Side-chain replacements in a minibinder against CWC27

Target, the cyclophilin-type domain of the peptidyl-prolyl isomerase CWC27 from Mycosarcoma maydis: SSGLVDLVTSKGTISIALFPTQAPLACRNFLTLALEGFYDNLVFHRLIPNFILQTGDPSATGTGGESIYGEPFPIESHSRLKFNRRGLLGMAANQDRTNESQFFLTLDATPELTGKHTLMGKVEGKSIYTLVELVEGVELVDGDRPRYPIKLHEVRV

Starting minibinder, 91 residues: LEEQLRATRATIAEVEKEYNEIDQEGIKVYYVYKEVMIRIKAQGGGTKEDRDKAAFLKRQLDGFEAQLEAKENDLFDLYQLEIDLERLIAQ

Predicted structure:
Amino acid sequence: SSGLVDLVTSKGTISIALFPTQAPLACRNFLTLALEGFYDNLVFHRLIPNFILQTGDPSATGTGGESIYGEPFPIESHSRLKFNRRGLLGMAANQDRTNESQFFLTLDATPELTGKHTLMGKVEGKSIYTLVELVEGVELVDGDRPRYPIKLHEVRV
Amino acid sequence: LEEQLRATRATIAEVEKEYNEIDQEGIKVYYVYKEVMIRIKAQGGGTKEDRDKAAFLKRQLDGFEAQLEAKENDLFDLYQLEIDLERLIAQ
């Protein structure tokens, strides 16, 4: 299958099918930031084994990012979308339940995130195995940071 | 209605479990496939045995992909049924 968006990473391409009907604000933000080059040459700054792989922060600190709307925007929740498996694309959320630019891919079922984070897409087809390879055997420092950078070269629309 | 909702939720849990089992099997087969493909590349096309094994493993991966997609579609429908039952009970 072909995806609408490609995450071009240090270990290959992960194809993503977005859910624009269910998460219109998040998908518009994500696509626009990708087209503007906002996601070029970032790192996956946070890896929690068997939970999430996170990126989308140009500062790589976990506190950075912005949105195309000029301010953080509300999470978009849909009752039929649940964080019930690996390979789901979600938005990281501020404490006030708003999004900016940071996003994550699930590495396992993460039901505790359902209703609390925007679920805006899924990994397509066999590229799920690129995600599995990307996080395999990764050494972490300072808790959740990969010792050797896992690169996000671009989000190709 | 309450019994129908419980049955629907039980079916959801079953399909989610089956999804995870197929997903885990797919990962195992993928790594075997990857090893065979590395050997084929290193040997300039590999042996017929390796090429036949790679083809078989790829068909398995295609099958897993189709099964996972079907279960995703099943869950989409089941979640809608769950929502509908919840709404009816709330009326």
């Amino acid at each position: 299958s072909s995806g609408l968006v490609d995450l071009v990473t240090s270990k290959g391409t992960i194809s993503i099918a977005l859910f624009p009907t269910q998460a219109p604000l998040a998908c518009r933000n994500f696509l626009t930031l990708a087209l503007e080059g906002f996601y070029d040459n970032l790192v996956f700054h946070r890896l929690i084994p068997n939970f999430i792989l996170q990126t989308g922060d140009p500062s790589a600190t976990g506190t950075g990012g912005e949105s195309i709307y000029g301010e953080p925007f509300p999470i978009e929740s849909h009752s039929r979308l649940k964080f019930n498996r690996r390979g789901l694309l979600g938005m990281a959320a501020n404490q006030d339940r708003t999004n900016e630019s940071q996003f994550f891919l699930t590495l396992d079922a993460t039901p505790e995130l359902t209703g609390k984070h925007t679920l805006m897409g899924k990994v397509e087809g066999k590229s799920i195995y690129t995600l599995v390879e990307l996080v395999e055997g990764v050494e972490l420092v300072d808790g959740d940071r990969p010792r050797y950078p896992i690169k996000l070269h671009e989000v190709r629309v | 209605l309450e019994e129908q909702l419980r049955a629907t939720r039980a079916t959801i849990a079953e399909v989610e479990k089956e999804y995870n089992e197929i997903d885990q099997e797919g990962i195992k087969v993928y790594y075997v496939y990857k090893e065979v493909m590395i050997r084929i590349k290193a040997q300039g096309g590999g042996t017929k045995e390796d090429r036949d094994k790679a083809a078989f493993l790829k068909r398995q991966l295609d099958g897993f992909e189709a099964q996972l997609e079907a279960k995703e579609n099943d869950l989409f429908d089941l979640y809608q049924l769950e929502i509908d039952l919840e709404r009816l009970i709330a009326q």

The site on the target combined a basic loop, carrying Arg80, Lys82, Arg85 and Arg86, with a helix presenting Lys126, Tyr129, Val132 and Glu133, followed closely by Glu136. The binder lay across both with two helices. All structures and binding effects here were computed rather than measured, and may be mistaken. Each design was made from and compared with the current lead, initially the starting sequence.

1. K58D+E65L+F76A versus the starting design: predicted binding was stronger. On the binder's second helix, Lys58 had sat near the like-charged target Lys126, whereas Asp58 formed a salt bridge with it. Leu65 gave up the glutamate's bridge to that lysine but packed against target Gly125, Lys126 and Tyr129. Ala76 still touched target Arg80. Relief of repulsion and added nonpolar contact probably helped, though their effects could not be separated. This design became the current lead.

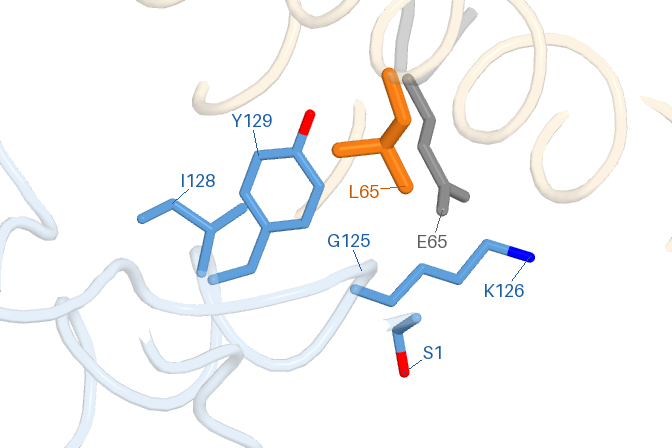
E65L beside target Gly125, Lys126, Ile128 and Tyr129, with the old side chain gray, the new one orange and target residues blue. The close-ups each come from a single predicted structure, whose polar contacts are dashed; the text goes by what most predictions agree on, which may be fewer bonds.

2. Modelling placed I27D+D77W+Y79W far below the current lead. Ile27, on the binder's first helix, had rested against target Arg86, Tyr129 and Val132; aspartate made only a salt bridge to Arg86. Trp77 lost a bridge to target Arg80, and Trp79 lost the tyrosine's hydrogen bond to target Asn84. Putting a charge into a largely nonpolar contact was plausibly costly, but the tryptophans may have shared the blame.

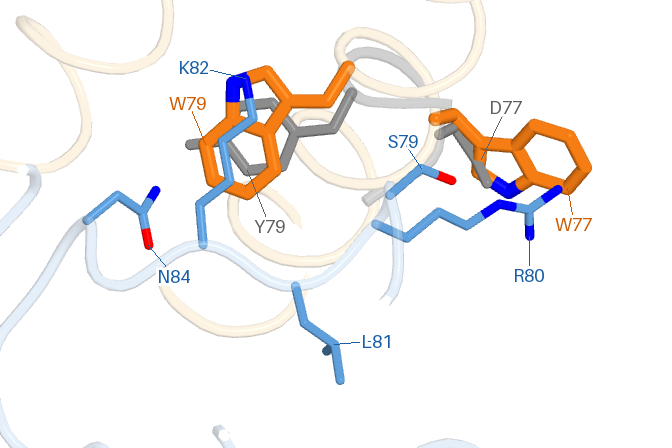
Y79W and D77W beside target Ser79, Arg80, Lys82 and Asn84.

3. Introduced into the binder, Y19H+K34R+F56A left predicted affinity about the same. His19 lay against target Arg85 as tyrosine had, and position 56 made no lasting contact either way. Arg34 bridged to target Glu136 as well as Glu133, but binder Tyr31 lost its hydrogen bond to Glu136, so gains and losses may have cancelled. The current lead was kept.

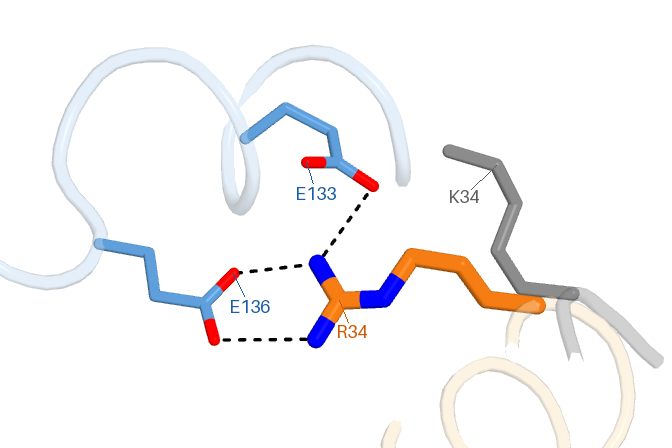
K34R with target Glu133 and Glu136.

4. The computed effect of Y30K+Y31S+Q80S on target engagement was negligible, and the current lead stayed. Lys30 remained against target Tyr129 and exchanged a hydrogen bond to Glu133 for a salt bridge, while binder Lys34 lost its own. Ser31 no longer reached target Val132 or Glu136, and binder position 80 moved its hydrogen bond from target Ser79 to Arg80. Neither binder tyrosine appeared indispensable.

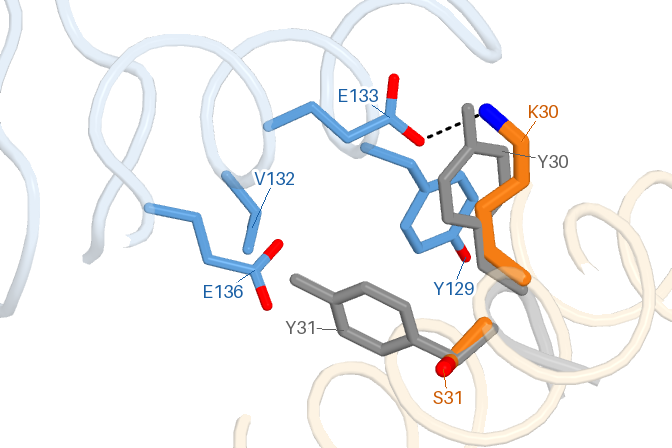
Y30K and Y31S with target Tyr129, Val132, Glu133 and Glu136.

5. With Y31W+L61Y+I83T introduced, what we saw was steady predicted binding. Trp31 spread across target Val132, Glu133 and Glu136 but lacked the tyrosine's hydrogen bond. Tyr61 touched target Lys126 in addition to Tyr129, and Thr83 stayed against target Ser79. Larger rings thus brought more contact without evident benefit, and none of these replacements was kept.

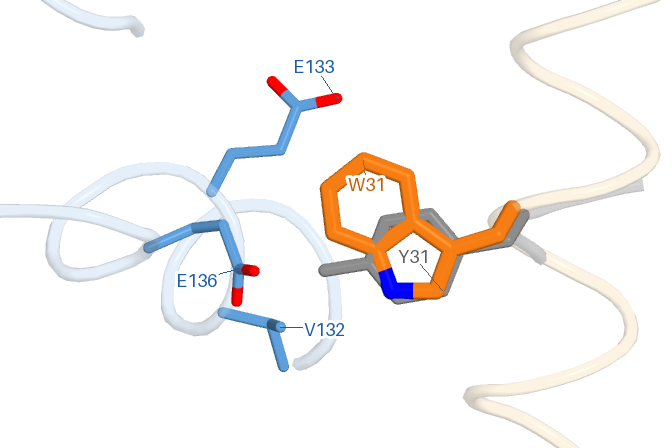
Y31W with target Val132, Glu133 and Glu136.

6. So, the Y31K+A76E+D77N variant versus the current lead: they were predicted to bind about equally. Lys31 only grazed target Val132 and Glu136, where tyrosine had packed. Glu76 scarcely reached target Arg80, and Asn77 lost the aspartate's bridge to it. Either those contacts mattered little or new ones compensated, such as a bridge from binder Lys34 to target Glu136. The current lead was unchanged.

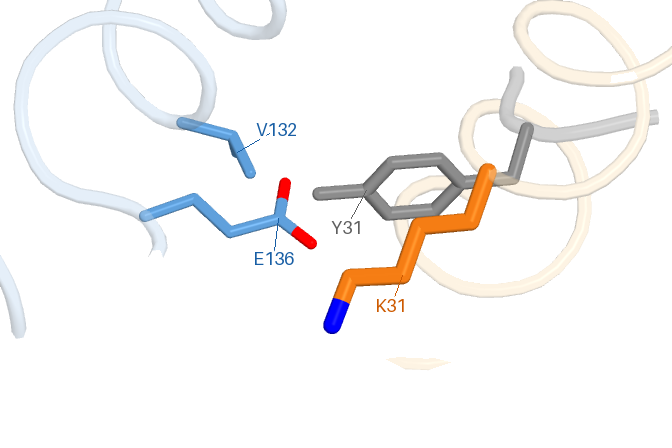
Y31K with target Val132 and Glu136.

7. G26A+L65F+A76Y versus the current lead: modelled binding was weaker. Ala26, like glycine, hardly met target Tyr129. Phe65 added contact with target Ile128, and Tyr76 added hydrogen bonds to target Gln22 and Arg80. However, binder Ile27 lost touch with target Arg86, and binder Tyr31 with target Val132 and Glu136. Extra bulk on the second helix may have shifted the first. The design was set aside.

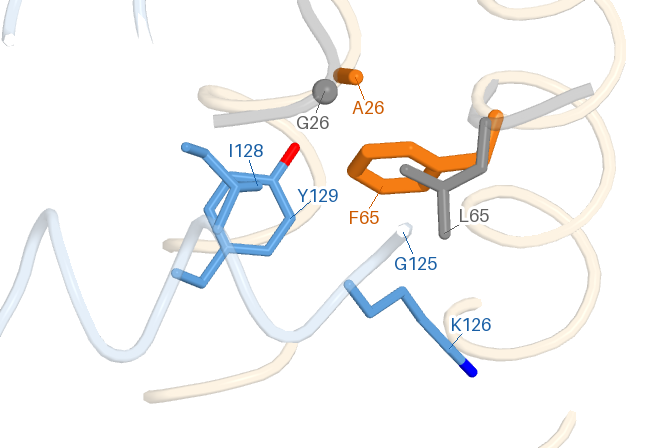
L65F and G26A with target Gly125, Lys126, Ile128 and Tyr129.

8. Prediction placed D58Y+Y79E+Q80T below the current lead, which was retained. Tyr58 touched target Lys126 but could not pair with its charge. Glu79 kept the hydrogen bond to target Asn84 and contact with Lys82, yet lost the ring's packing against Arg80 and Asn84. Binder Thr80 hydrogen-bonded to target Arg80 instead of Ser79. The missing salt bridge and the missing ring were both plausible causes.

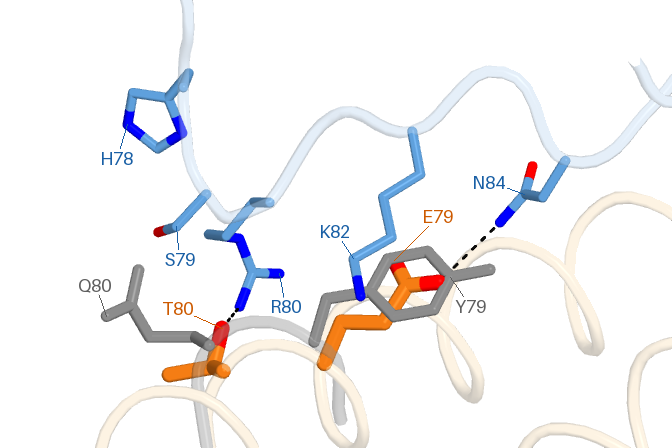
Y79E and Q80T with target Ser79, Arg80, Lys82 and Asn84.

9. Introduced into the binder's first helix, E14R+N20K+K34R improved predicted affinity. Asn20 had lacked a stable partner, whereas the longer, positive Lys20 reached target Asp108. Arg34 again bridged to target Glu133 and Glu136, and position 14 stayed off the interface. Since K34R had also appeared in the neutral design 3, the Lys20 salt bridge was the likelier contributor, although it was never tested alone. All three replacements were carried forward.

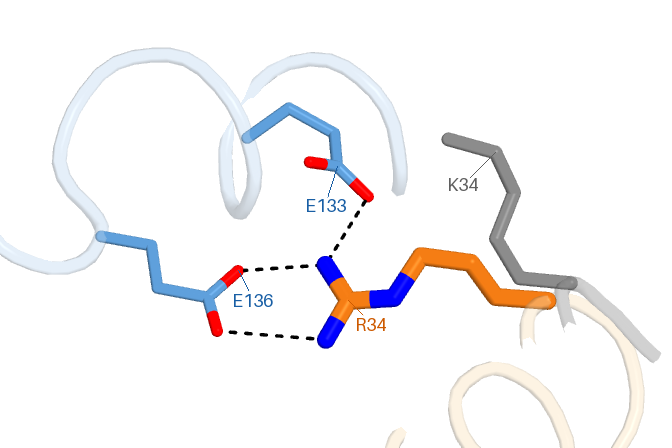
K34R beside target Glu133 and Glu136.

10. With Y30R+D77Y+I83Q, computed target engagement was comparable to that of the current lead. Arg30 kept the tyrosine's contact with target Tyr129 and bridged to Glu133, much as lysine had in design 4. Tyr77 gave up the bridge to target Arg80, while Gln83 added a hydrogen bond to target Ser79. Binder Asp77 again seemed dispensable. The design was not adopted.

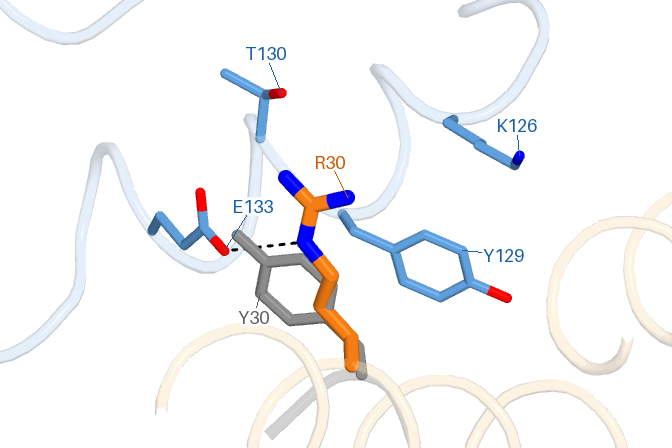
Y30R with target Lys126, Tyr129, Thr130 and Glu133.

11. When L65F+L68K+I83H was introduced, expected binding held steady, and the current lead remained. Phe65 again reached target Ile128, while binder Ile27 lost contact with target Arg86 and Tyr129, suggesting a trade in packing between the helices. Position 68 had no stable partner before or after, and His83 took over the isoleucine's contact with target Ser79.

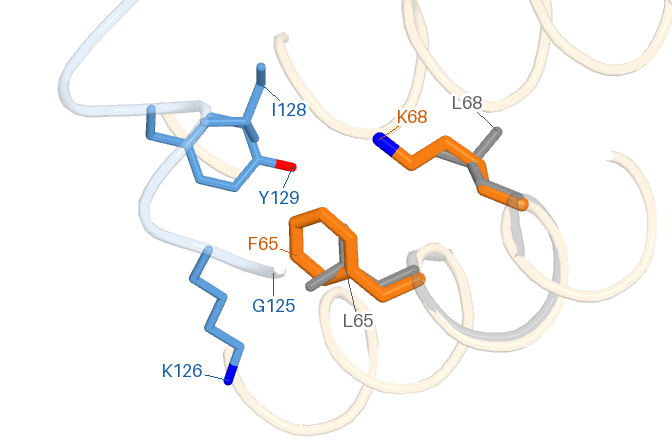
L65F and L68K with target Gly125, Lys126, Ile128 and Tyr129.

12. So, the Y19H+I83H+R87Q variant versus the current lead: it was predicted to bind slightly more tightly. His19 lay against target Arg85 and His83 against target Ser79, just as their predecessors had, and binder position 87 remained out of steady contact. The contacts did not explain this small gain. The design became the current lead.

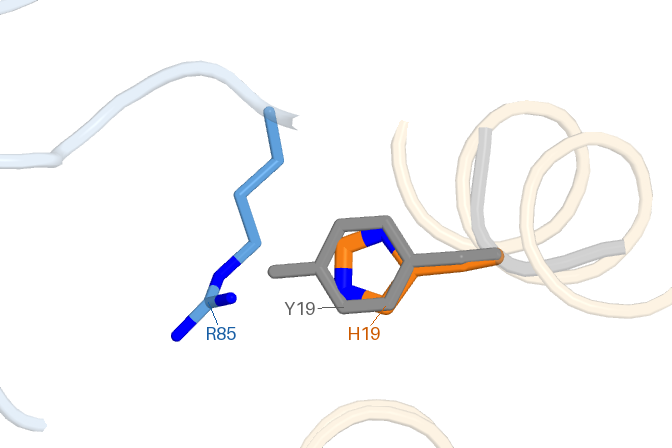
Y19H with target Arg85.

13. R6K+H19Y+A76E versus the current lead: predicted binding was roughly equivalent. Binder position 6 stayed off the interface, and restoring Tyr19 preserved the contact with target Arg85. Glu76 added a salt bridge to target Arg80 without evident gain, perhaps because pairing the charges barely repaid the cost of taking them from water. The replacements were not kept.

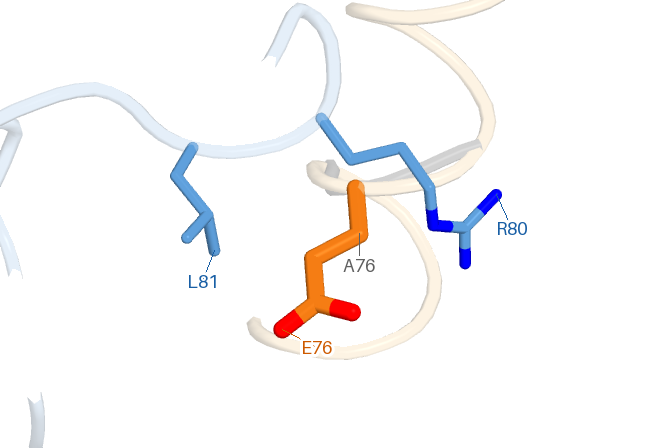
A76E with target Arg80 and Leu81.

14. The modelled effect of G26A+Q43N+A76E on target engagement was about neutral, leaving the current lead in place. Glu76 bridged to target Arg80 and touched Leu81, while some first-helix packing on target Arg86 and Val132 was lost. Ala26 only brushed target Tyr129, and position 43 made no lasting contact. With G26A and L65F now each tolerated in other combinations, Tyr76 became the likeliest, though unproven, cause of the loss in design 7.

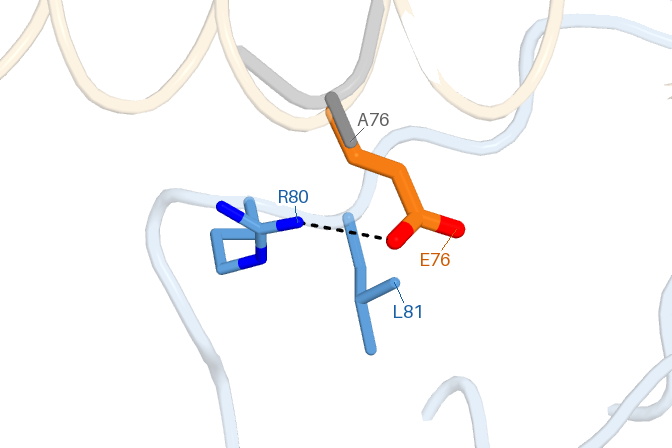
A76E beside target Arg80 and Leu81.

The best overall was design 12, which also carried the replacements from designs 1 and 9. It was predicted to bind far better than the start, with a confidently modelled interface.

Its sequence: LEEQLRATRATIARVEKEHKEIDQEGIKVYYVYREVMIRIKAQGGGTKEDRDKAAFLDRQLDGFLAQLEAKENDLADLYQLEHDLEQLIAQ

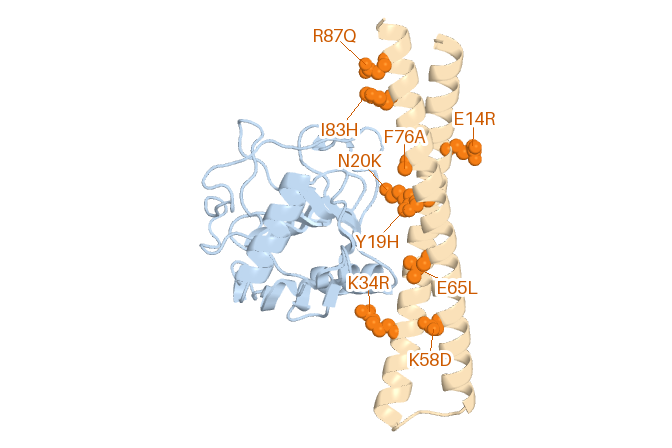
The whole final complex, with the target pale blue, the binder pale orange and side chains that differ from the start as orange spheres.

The predictions favored a binder whose charges complemented the site. Binder Asp58 and Asp62 faced target Lys126, binder Asp23 met target Arg86, binder Glu72 met target Arg85 and Lys122, and binder Glu82 met target Lys82. Positive side chains suited binder position 20, opposite target Asp108, and position 34, opposite target Glu133 and Glu136. Of these, positions 23, 62, 72 and 82 were never varied, so their case rested on contacts alone.

For packing, the predictions favored aliphatic side chains at binder positions 27, 61 and 65 around target Tyr129, tyrosine at 79 against the basic loop, and histidine or tyrosine at 19 against target Arg85. Binder positions 30, 31, 77 and 83 were permissive, and 76 accepted alanine or glutamate. The choices to avoid, each inferred from combined replacements, were a charge at 27, lysine or tyrosine at 58, a large aromatic ring at 76, and tryptophan or glutamate at 79.